# Editing a minibinder against a hydrogenase maturation protease

The target was a hydrogenase maturation protease from the Bacteroidota/Chlorobiota group.

Target sequence: MTPTTLIIGIGNELRGDDGAGPATARCLRELYPQADVMVVQQLTPDLVESVGSHDTVIFVDAAAGADHALIRQVIASRDRTAHGSHLMTPGQLLSLVDALDGRAPRNAFETAIPAQTFEHGAVLSSHAQKGIVEGVEAVCRLINEQQTPV

Starting binder sequence: NEELKEILKMIIKIVAEAYRSSKEKSEIALEKAKEIKKILLENAKSDEDKDLINYVFEYIIELPIHRIKQ

Predicted starting complex, target first:
């Protein structure tokens, strides 16, 4: 069966709570072995083929200042290209998929995981660990809501 | 137009691979990407193709800046 869900954990696992996205993605990999799971330090344009080949894409990233894990829908959006962000966002990646692949995911979501510490070499904080559990549960609920009854 | 999209996807893969390999390969890939962009724009068949080329290369060119600053 061709996987229809792609989960992308975003972050640098060597920088404390910036590893919360990857940690969450790894948990989901074990819970959903039929889903495709990727761990990346940042979003890059070469992800267009992976994203374009799935019906649902779920981005999981650390968010400084968040109290709880939150999921929101993401739509394709061109960035402020002239002098703005130097990082590719989920919306920008989706926009690039629309431009290059001709098949875009029907659904795209971003899960924000609470994060407090970003020091190199630091371990995940207790705040982030609780957020990872919340994020896993939220993504599980989301996936169940996307499935149709048999 | 589909041929252009396949070319752009191939360039993205090549540049991304160079960026993952080394700083030296990243710098070479960036320089080549700028040259390739010019050639593609000179041979573009429509304004839509020119817009697509400019859009895609915006992300190709900015990739090494972020990686280098880490």
């Amino acid at each position: 069966m061709t996987p229809t869900t792609l989960i992308i954990g975003i972050g640098n696992e060597l920088r404390g709570d910036d590893g919360a996205g990857p940690a969450t993605a790894r948990c989901l990999r074990e819970l959903y072995p039929q889903a495709d799971v990727m761990v990346v330090q940042q979003l890059t344009p070469d992800l267009v083929e992976s994203v374009g080949s799935h019906d649902t894409v779920i981005f999981v990233d650390a968010a400084a200042g968040a109290d709880h894990a939150l999921i929101r829908q993401v739509i394709a959006s061109r960035d402020r290209t002239a002098h703005g962000s130097h990082l590719m966002t989920p919306g920008q990646l989706l926009s690039l998929v629309d431009a290059l692949d001709g098949r875009a995911p029907r659904n795209a979501f971003e899960t924000a995981i609470p994060a407090q510490t970003f020091e190199h070499g630091a371990v995940l904080s207790s705040h982030a660990q609780k957020g990872i559990v919340e994020g896993v549960e939220a993504v599980c609920r989301l996936i169940n809501e996307q499935q149709t009854p048999v | 137009n589909e041929e252009l999209k396949e070319i752009l996807k191939m360039i993205i893969k090549i540049v991304a691979e160079a960026y993952r390999s080394s700083k030296e390969k990243s710098e070479i890939a960036l320089e080549k990407a700028k040259e390739i962009k010019k050639i593609l724009l000179e041979n573009a068949k429509s304004d839509e193709d020119k817009d697509l080329i400019n859009y895609v290369f915006e992300y190709i060119i900015e990739l090494p800046i972020h990686r280098i600053k880490q």

All structures and binding outcomes here were computed, and none was measured.

## Helices 1 and 3 at target Pro45, Ala99 and Leu100

Trial 1 made L52Q/E58L in helix 3 of the starting design, the initial reference. Binder Leu52 had rested against target Ala99, while Glu58 had no regular partner. Judged against the reference, the variant's predicted hold on the target was far looser. It could not be placed reliably. Losing a nonpolar contact at Ala99 was a plausible cause, though the edits were not separated.

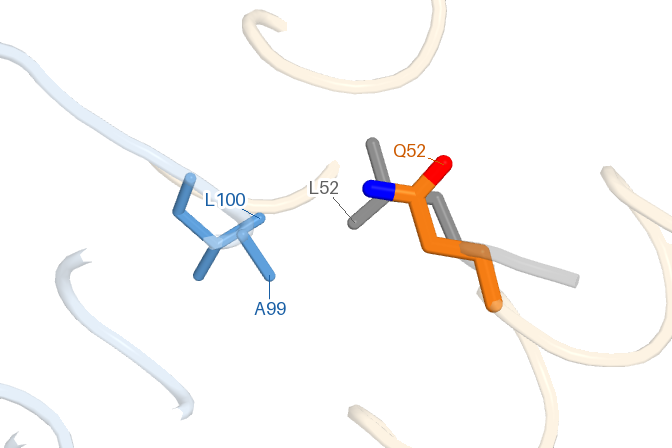
L52Q beside target Ala99 and Leu100, with the old side chain gray, the new one orange and target residues blue. Only one of the repeated predictions is pictured each time, with dashes for its possible hydrogen bonds; some don't hold up in repeat predictions, and the text doesn't count them.

Trial 2 made L8E/I12M in helix 1, where binder Leu8 had touched target Leu100 and binder Ile12 had lain against target Pro45 and Asp46. The predicted effect was a large reduction in binding. No trustworthy pose emerged. A carboxylate beside a leucine may have been costly to bury, and flexible methionine may have fitted less well than branched isoleucine.

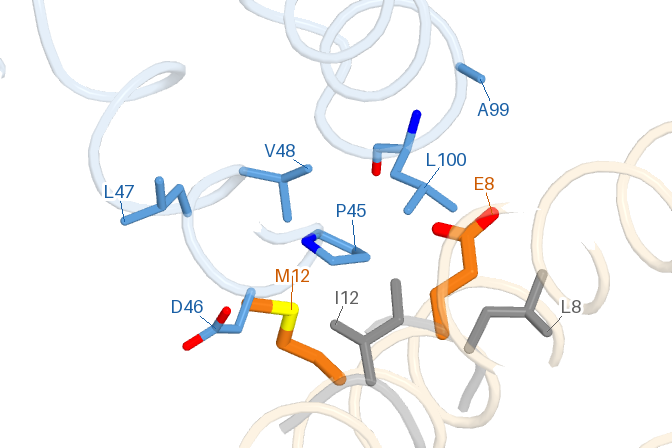
L8E/I12M laid onto the reference pose, near target Pro45, Asp46 and Leu100.

Trial 3 made I12W/K13Q/Y55E. Besides Ile12, it replaced binder Lys13, salt-bridged to target Glu49, and binder Tyr55, which had touched target Arg78, Leu96 and Ala99 and hydrogen-bonded to Ser95 and the Leu96 backbone. The modelled complex was likely far looser than with the reference. Its geometry was uncertain, so crowding by tryptophan, a lost charge pair and the missing tyrosine ring all remained possible causes.

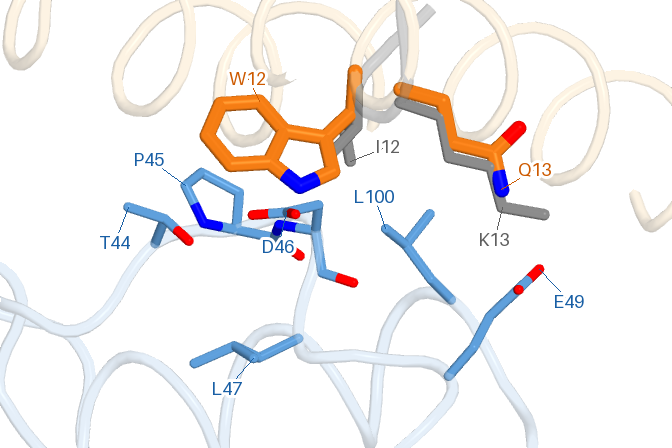
I12W/K13Q superimposed on the reference pose, near target Pro45, Asp46 and Glu49.

Trial 4 made E62G/H66Q toward the end of helix 3. Binder Glu62 had lacked a consistent contact, and binder His66 had leaned on target Leu87. After these edits, predicted affinity was about the same, and the reference stood. The pose shifted, with Gln66 meeting target Gln42 and Gly62 unengaged. The new contact may have made up for the old.

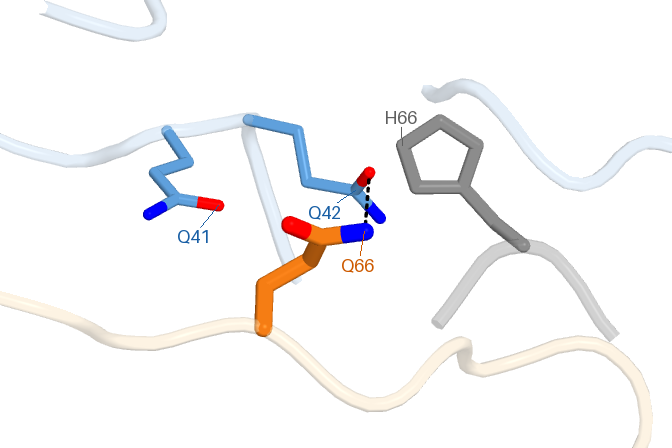
H66Q near target Gln41 and Gln42, with the old binder laid onto the new pose.

Trial 5 made L8M/I12S/H66D, at binder positions that had faced target Leu100, the Pro45 and Asp46 pair, and Leu87, respectively. Against the reference, the computed hold was looser. Met8 still reached Leu100, but Ser12 kept only Pro45, Asp66 had no lasting partner, and binder Tyr59 came away from Pro45. Small, polar serine probably covered this surface poorly, although the other edits could have contributed.

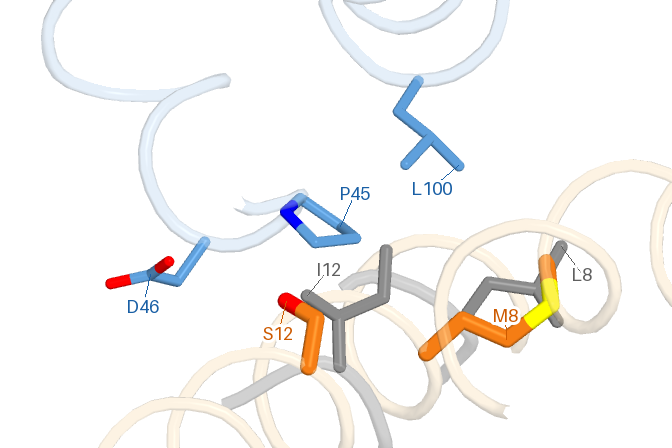
L8M/I12S with target Pro45, Asp46 and Leu100.

Trial 6 made K5Y/I12K. Binder Lys5 had lain along target Leu100, and binder Ile12 over target Pro45 and Asp46. Relative to the reference, the edits were predicted to reduce binding sharply. There was no dependable pose to inspect. Despite the nearby aspartate, lysine may have been unsuited to a spot against a proline ring. Every variant replacing Ile12 had fared worse, though always with other edits present.

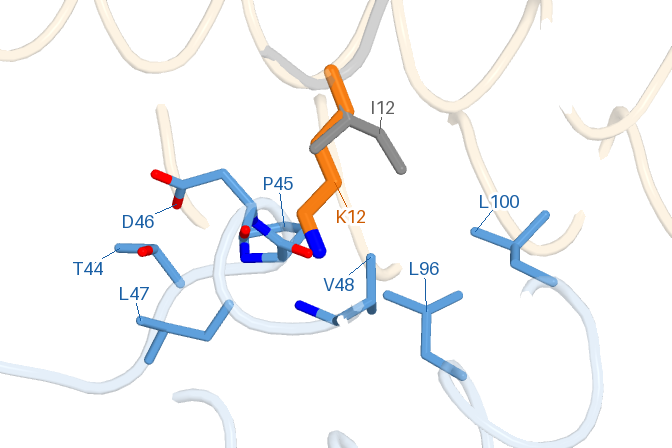
I12K laid onto the reference pose, among target Pro45, Asp46, Leu96 and Leu100.

## Helix 3 and target Gln42, Arg80 and Met88

Trial 7 made P64Y/R67A. Neither binder Pro64 nor Arg67 had been in sustained contact with the target. The modelled complex was likely tighter, and this variant became the reference. The new side chains also stayed off the target, and binder Tyr59 lost its contact with target Pro45, so contacts at the edited sites did not explain the gain. Proline cannot donate a backbone hydrogen bond, and removing it may have steadied helix 3, but its share could not be separated from that of R67A.

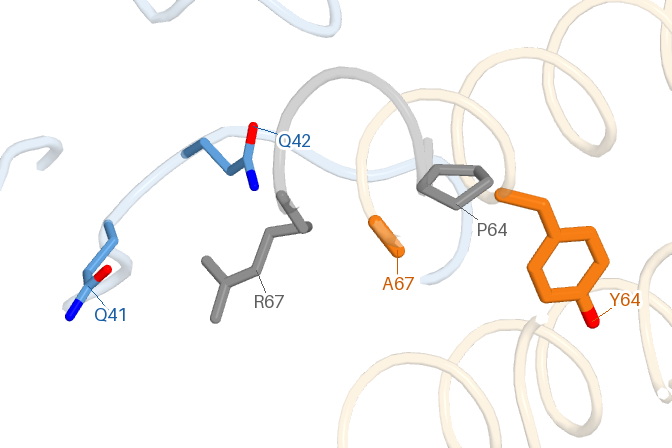
P64Y/R67A, shown with target Gln41 and Gln42.

Trial 8 made Y19L/Y59F/L63Y. In the new reference, binder Tyr19 had hydrogen-bonded to target Gln42, binder Tyr59 had touched target Met88 and Gln92, and binder Leu63 had met target Thr44 and Leu87. Afterward, expected affinity was lower, and the edits were dropped. Leu19 lost Gln42, Phe59 added target Leu96, and Tyr63 traded Leu87 for target Pro45. Binder Asp51 gained a salt bridge to target Arg78, but binder Tyr55 lost target Ala99 and its bond to the Leu96 backbone. The missing hydrogen bonds may have outweighed the gains.

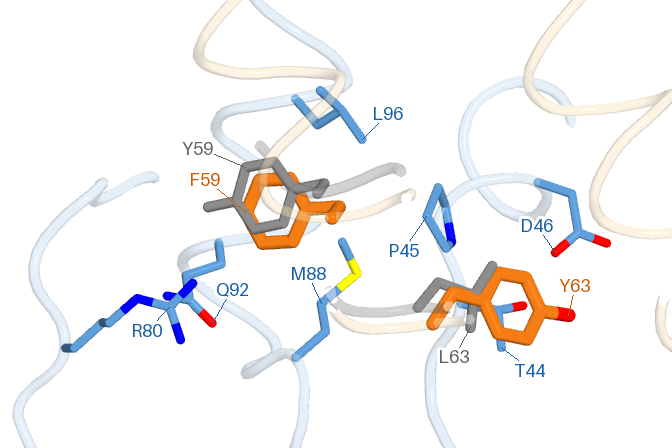
Y59F/L63Y with target Thr44, Pro45, Met88, Gln92 and Leu96.

Trial 9 made N43Q/E62D/Y64L. Binder Asn43, in helix 2, and Tyr64 had no regular partners, whereas binder Glu62 by now formed a salt bridge with target Arg80. The variant's predicted hold was firmer, and it became the reference. Asp62 kept the bridge, while Gln43 and Leu64 remained out of contact. Binder Tyr59 gained a contact with Arg80, and binder His66 with target Leu87. The shorter acid or the change at position 64 may have seated helix 3 better, though no edit was isolated.

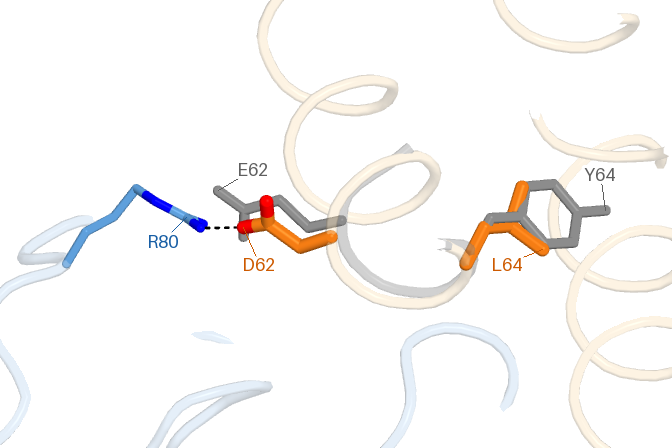
E62D/Y64L with target Arg80.

Trial 10 made K13R/Y59H/Q70N. Binder Lys13 had both lain against and charge-paired with target Glu49. Binder Tyr59 had contacted target Arg80, Met88, Gln92 and Leu96, and binder Gln70 had grazed target Gln42. The edits did essentially nothing to predicted binding and were not kept. Arg13 preserved the salt bridge, His59 retained all but Arg80, and Asn70 was free. Binder Asp51 paired with target Arg78, and binder Tyr55 settled against target Ser95. Keeping a positive charge and a ring apparently sufficed.

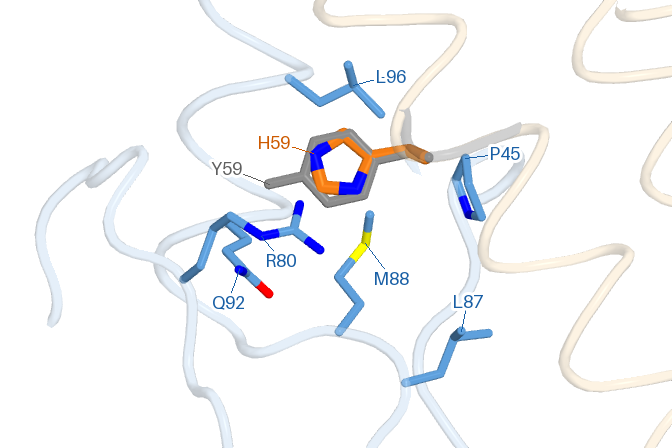
Y59H among target Arg80, Met88, Gln92 and Leu96.

Trial 11 made only K13R/Y59H, replacing the same partners of target Glu49 and the Met88 patch. The computed complex was likely no different in strength from the reference, which stayed. The contacts of Arg13 and His59 and the gains elsewhere recurred, although binder Tyr55 lost target Ala99 and binder Leu63 lost target Pro45. The matching outcomes suggested that Q70N had mattered little.

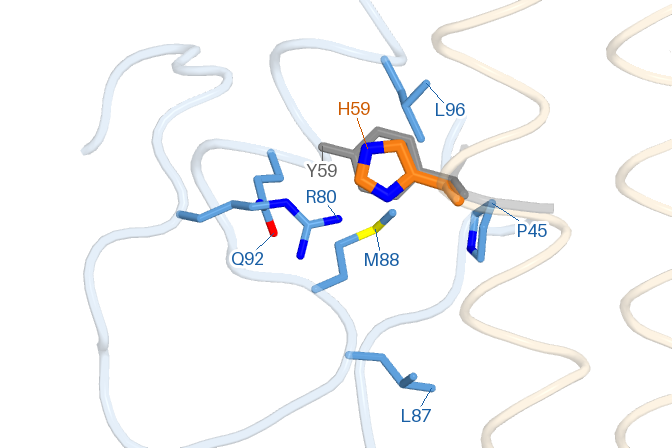
Y59H with target Pro45, Arg80, Leu87, Met88, Gln92 and Leu96.

## Around target Asp46, Glu49 and Leu100, and the adjoining loops

Trial 12 made K13R/E31A, changing the binder lysine paired with target Glu49 and a helix 2 glutamate with no stable contact. Predicted affinity afterward was about the same, leaving the reference in place. Arg13 again bridged to Glu49, which binder Lys9 now touched too, and Ala31 stayed unengaged. Either basic residue seemed able to complement this acid.

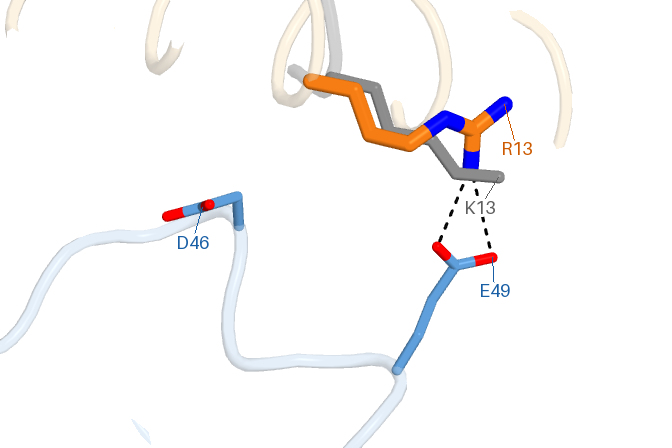
K13R beside target Asp46 and Glu49.

Trial 13 made L8F/K13Y/Y59E. These binder positions had engaged, respectively, target Leu100, Glu49, and the patch of Arg80, Met88, Gln92 and Leu96. Compared with the reference, the modelled hold was much looser. Phe8 kept Leu100, but Tyr13 found no partner. Glu59 formed a salt bridge with Arg80 and kept Met88 while losing Gln92 and Leu96. Binder Leu52 and Val56 also parted from target Ala99 and Leu100. The new charge pair probably could not repay the lost bridge and thinner packing.

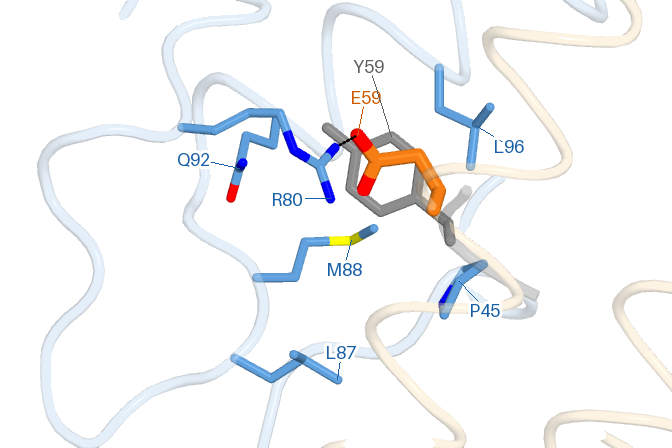
Y59E among target Arg80, Met88, Gln92 and Leu96.

Trial 14 made K5I/K13R/E58M. Binder Lys5 had touched target Leu100, and binder Lys13 and Glu58 had formed salt bridges with target Glu49 and Arg80, respectively. The computed effect on binding was negligible, and the reference was retained. Ile5 and Arg13 kept those partners, while Met58 lay against Arg80 without a charge pair. Binder Val56 lost Leu100, and binder Tyr59 lost Arg80. Position 5 seemed to contribute mainly through its hydrocarbon, and the Glu58 bridge looked dispensable in this combination.

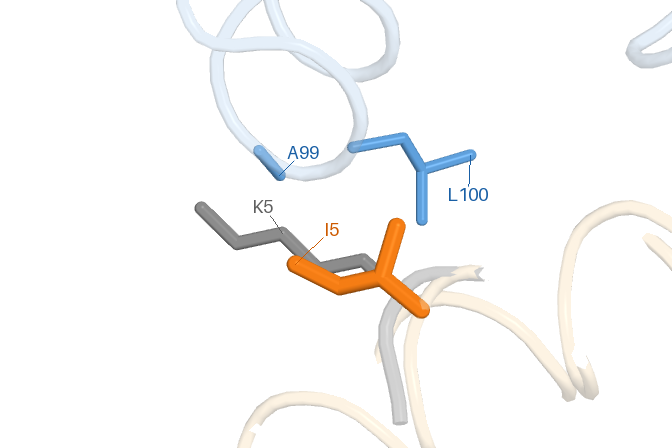
K5I next to target Ala99 and Leu100.

Trial 15 made K9R/A16N/E58Q. Binder Lys9 had touched target Leu100 and salt-bridged to Asp101, binder Ala16 had sat against target Asp46, and binder Glu58 had paired with target Arg80. The predicted complex was likely looser than with the reference. Both salt bridges disappeared, although Gln58 still touched Arg80. New hydrogen bonds joined Arg9 to the Leu100 backbone, Asn16 to Asp46, and binder His66 to target Gln42. Binder Lys13, Tyr59 and Leu63 lost packing against target Glu49, Arg80 and Pro45, respectively. The added bonds apparently did not compensate.

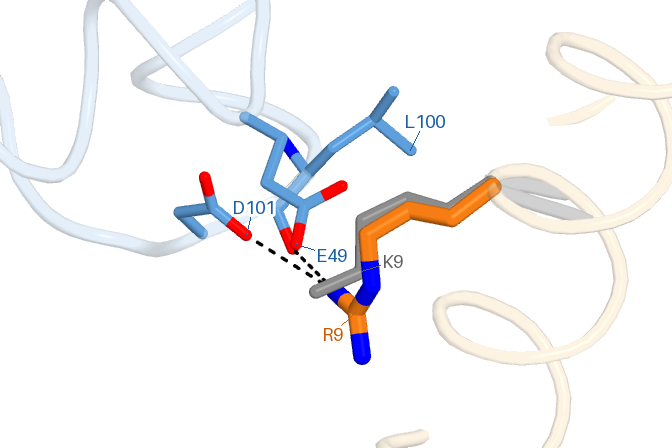
K9R with target Glu49, Leu100 and Asp101.

Trial 16 made V15A/K23P/H66Q. Of these binder residues, only His66 had a persistent partner, target Leu87. After the edits, expected affinity was essentially unchanged, and they were not carried forward. Gln66 hydrogen-bonded to target Gln42 and the Ser85 backbone, Ala15 and Pro23 stayed off the target, and binder Lys13 lost its packing against target Glu49. As in trial 4, glutamine seemed an even trade at position 66.

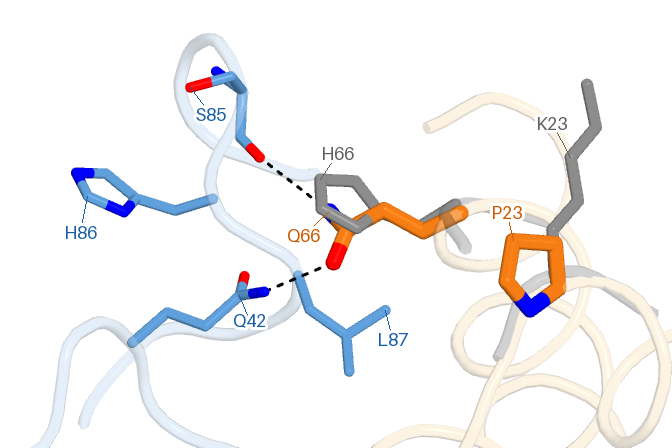
K23P/H66Q with target Gln42, Ser85, His86 and Leu87.

Trial 17 made K13E/A16N, replacing the binder lysine bridged to target Glu49 and the binder alanine against target Asp46. Judged against the reference, the predicted hold was far looser. Glu13 only brushed those acids, Asn16 hydrogen-bonded to Asp46, and binder Tyr59 lost target Arg80. Turning attraction into repulsion was a likely cause, though Asn16, also present in trial 15, may have added to the cost.

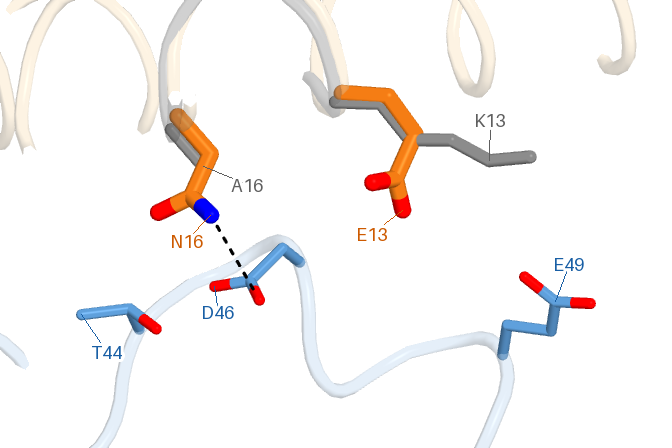
K13E/A16N facing target Thr44, Asp46 and Glu49.

## The whole interface

The best design came from trial 9 and carried N43Q/E62D/P64L/R67A relative to the start. It was predicted to bind far better than the starting design, with a confidently modelled interface.

Final binder sequence: NEELKEILKMIIKIVAEAYRSSKEKSEIALEKAKEIKKILLEQAKSDEDKDLINYVFEYIIDLLIHAIKQ

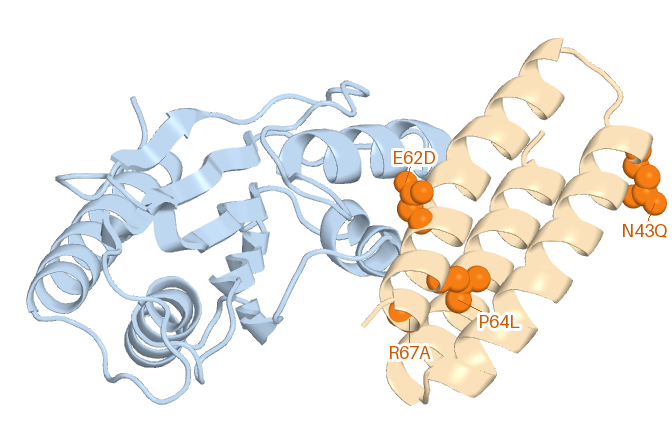
The final complex, with the target pale blue, the binder pale orange and side chains that differ from the start as orange spheres.

On binder helix 1, the predictions favored nonpolar Leu8 against target Leu100 and Ile12 over target Pro45 and Asp46. They favored positive charges around these: binder Lys9 for target Asp101, lysine or arginine at 13 for target Glu49, and binder Arg20 for target Asp46. Small alanine suited position 16, position 5 accepted lysine or isoleucine, and binder Tyr19 supplied a hydrogen bond to target Gln42.

On helix 3, they favored nonpolar binder Leu52, Val56 and Leu63, with Tyr55 packing and hydrogen-bonding around target Ser95 and Leu96. Position 59 did best with a ring, tyrosine or histidine, over target Met88 and Gln92, and binder Asp62 complemented target Arg80. Position 66 accepted histidine or glutamine. Both gains came from sets of edits that lay mostly outside the contact surface and changed position 64, which suggested that a well-seated helix without proline mattered.

The predictions disfavored variants with an acid at binder position 8, 13, 55 or 59, a replacement for Ile12, asparagine at 16 or glutamine at 52. Because edits came in groups, these preferences remained inferences. New hydrogen bonds or salt bridges did not rescue predicted binding in the variants that gave up both packing and a helix 1 charge pair.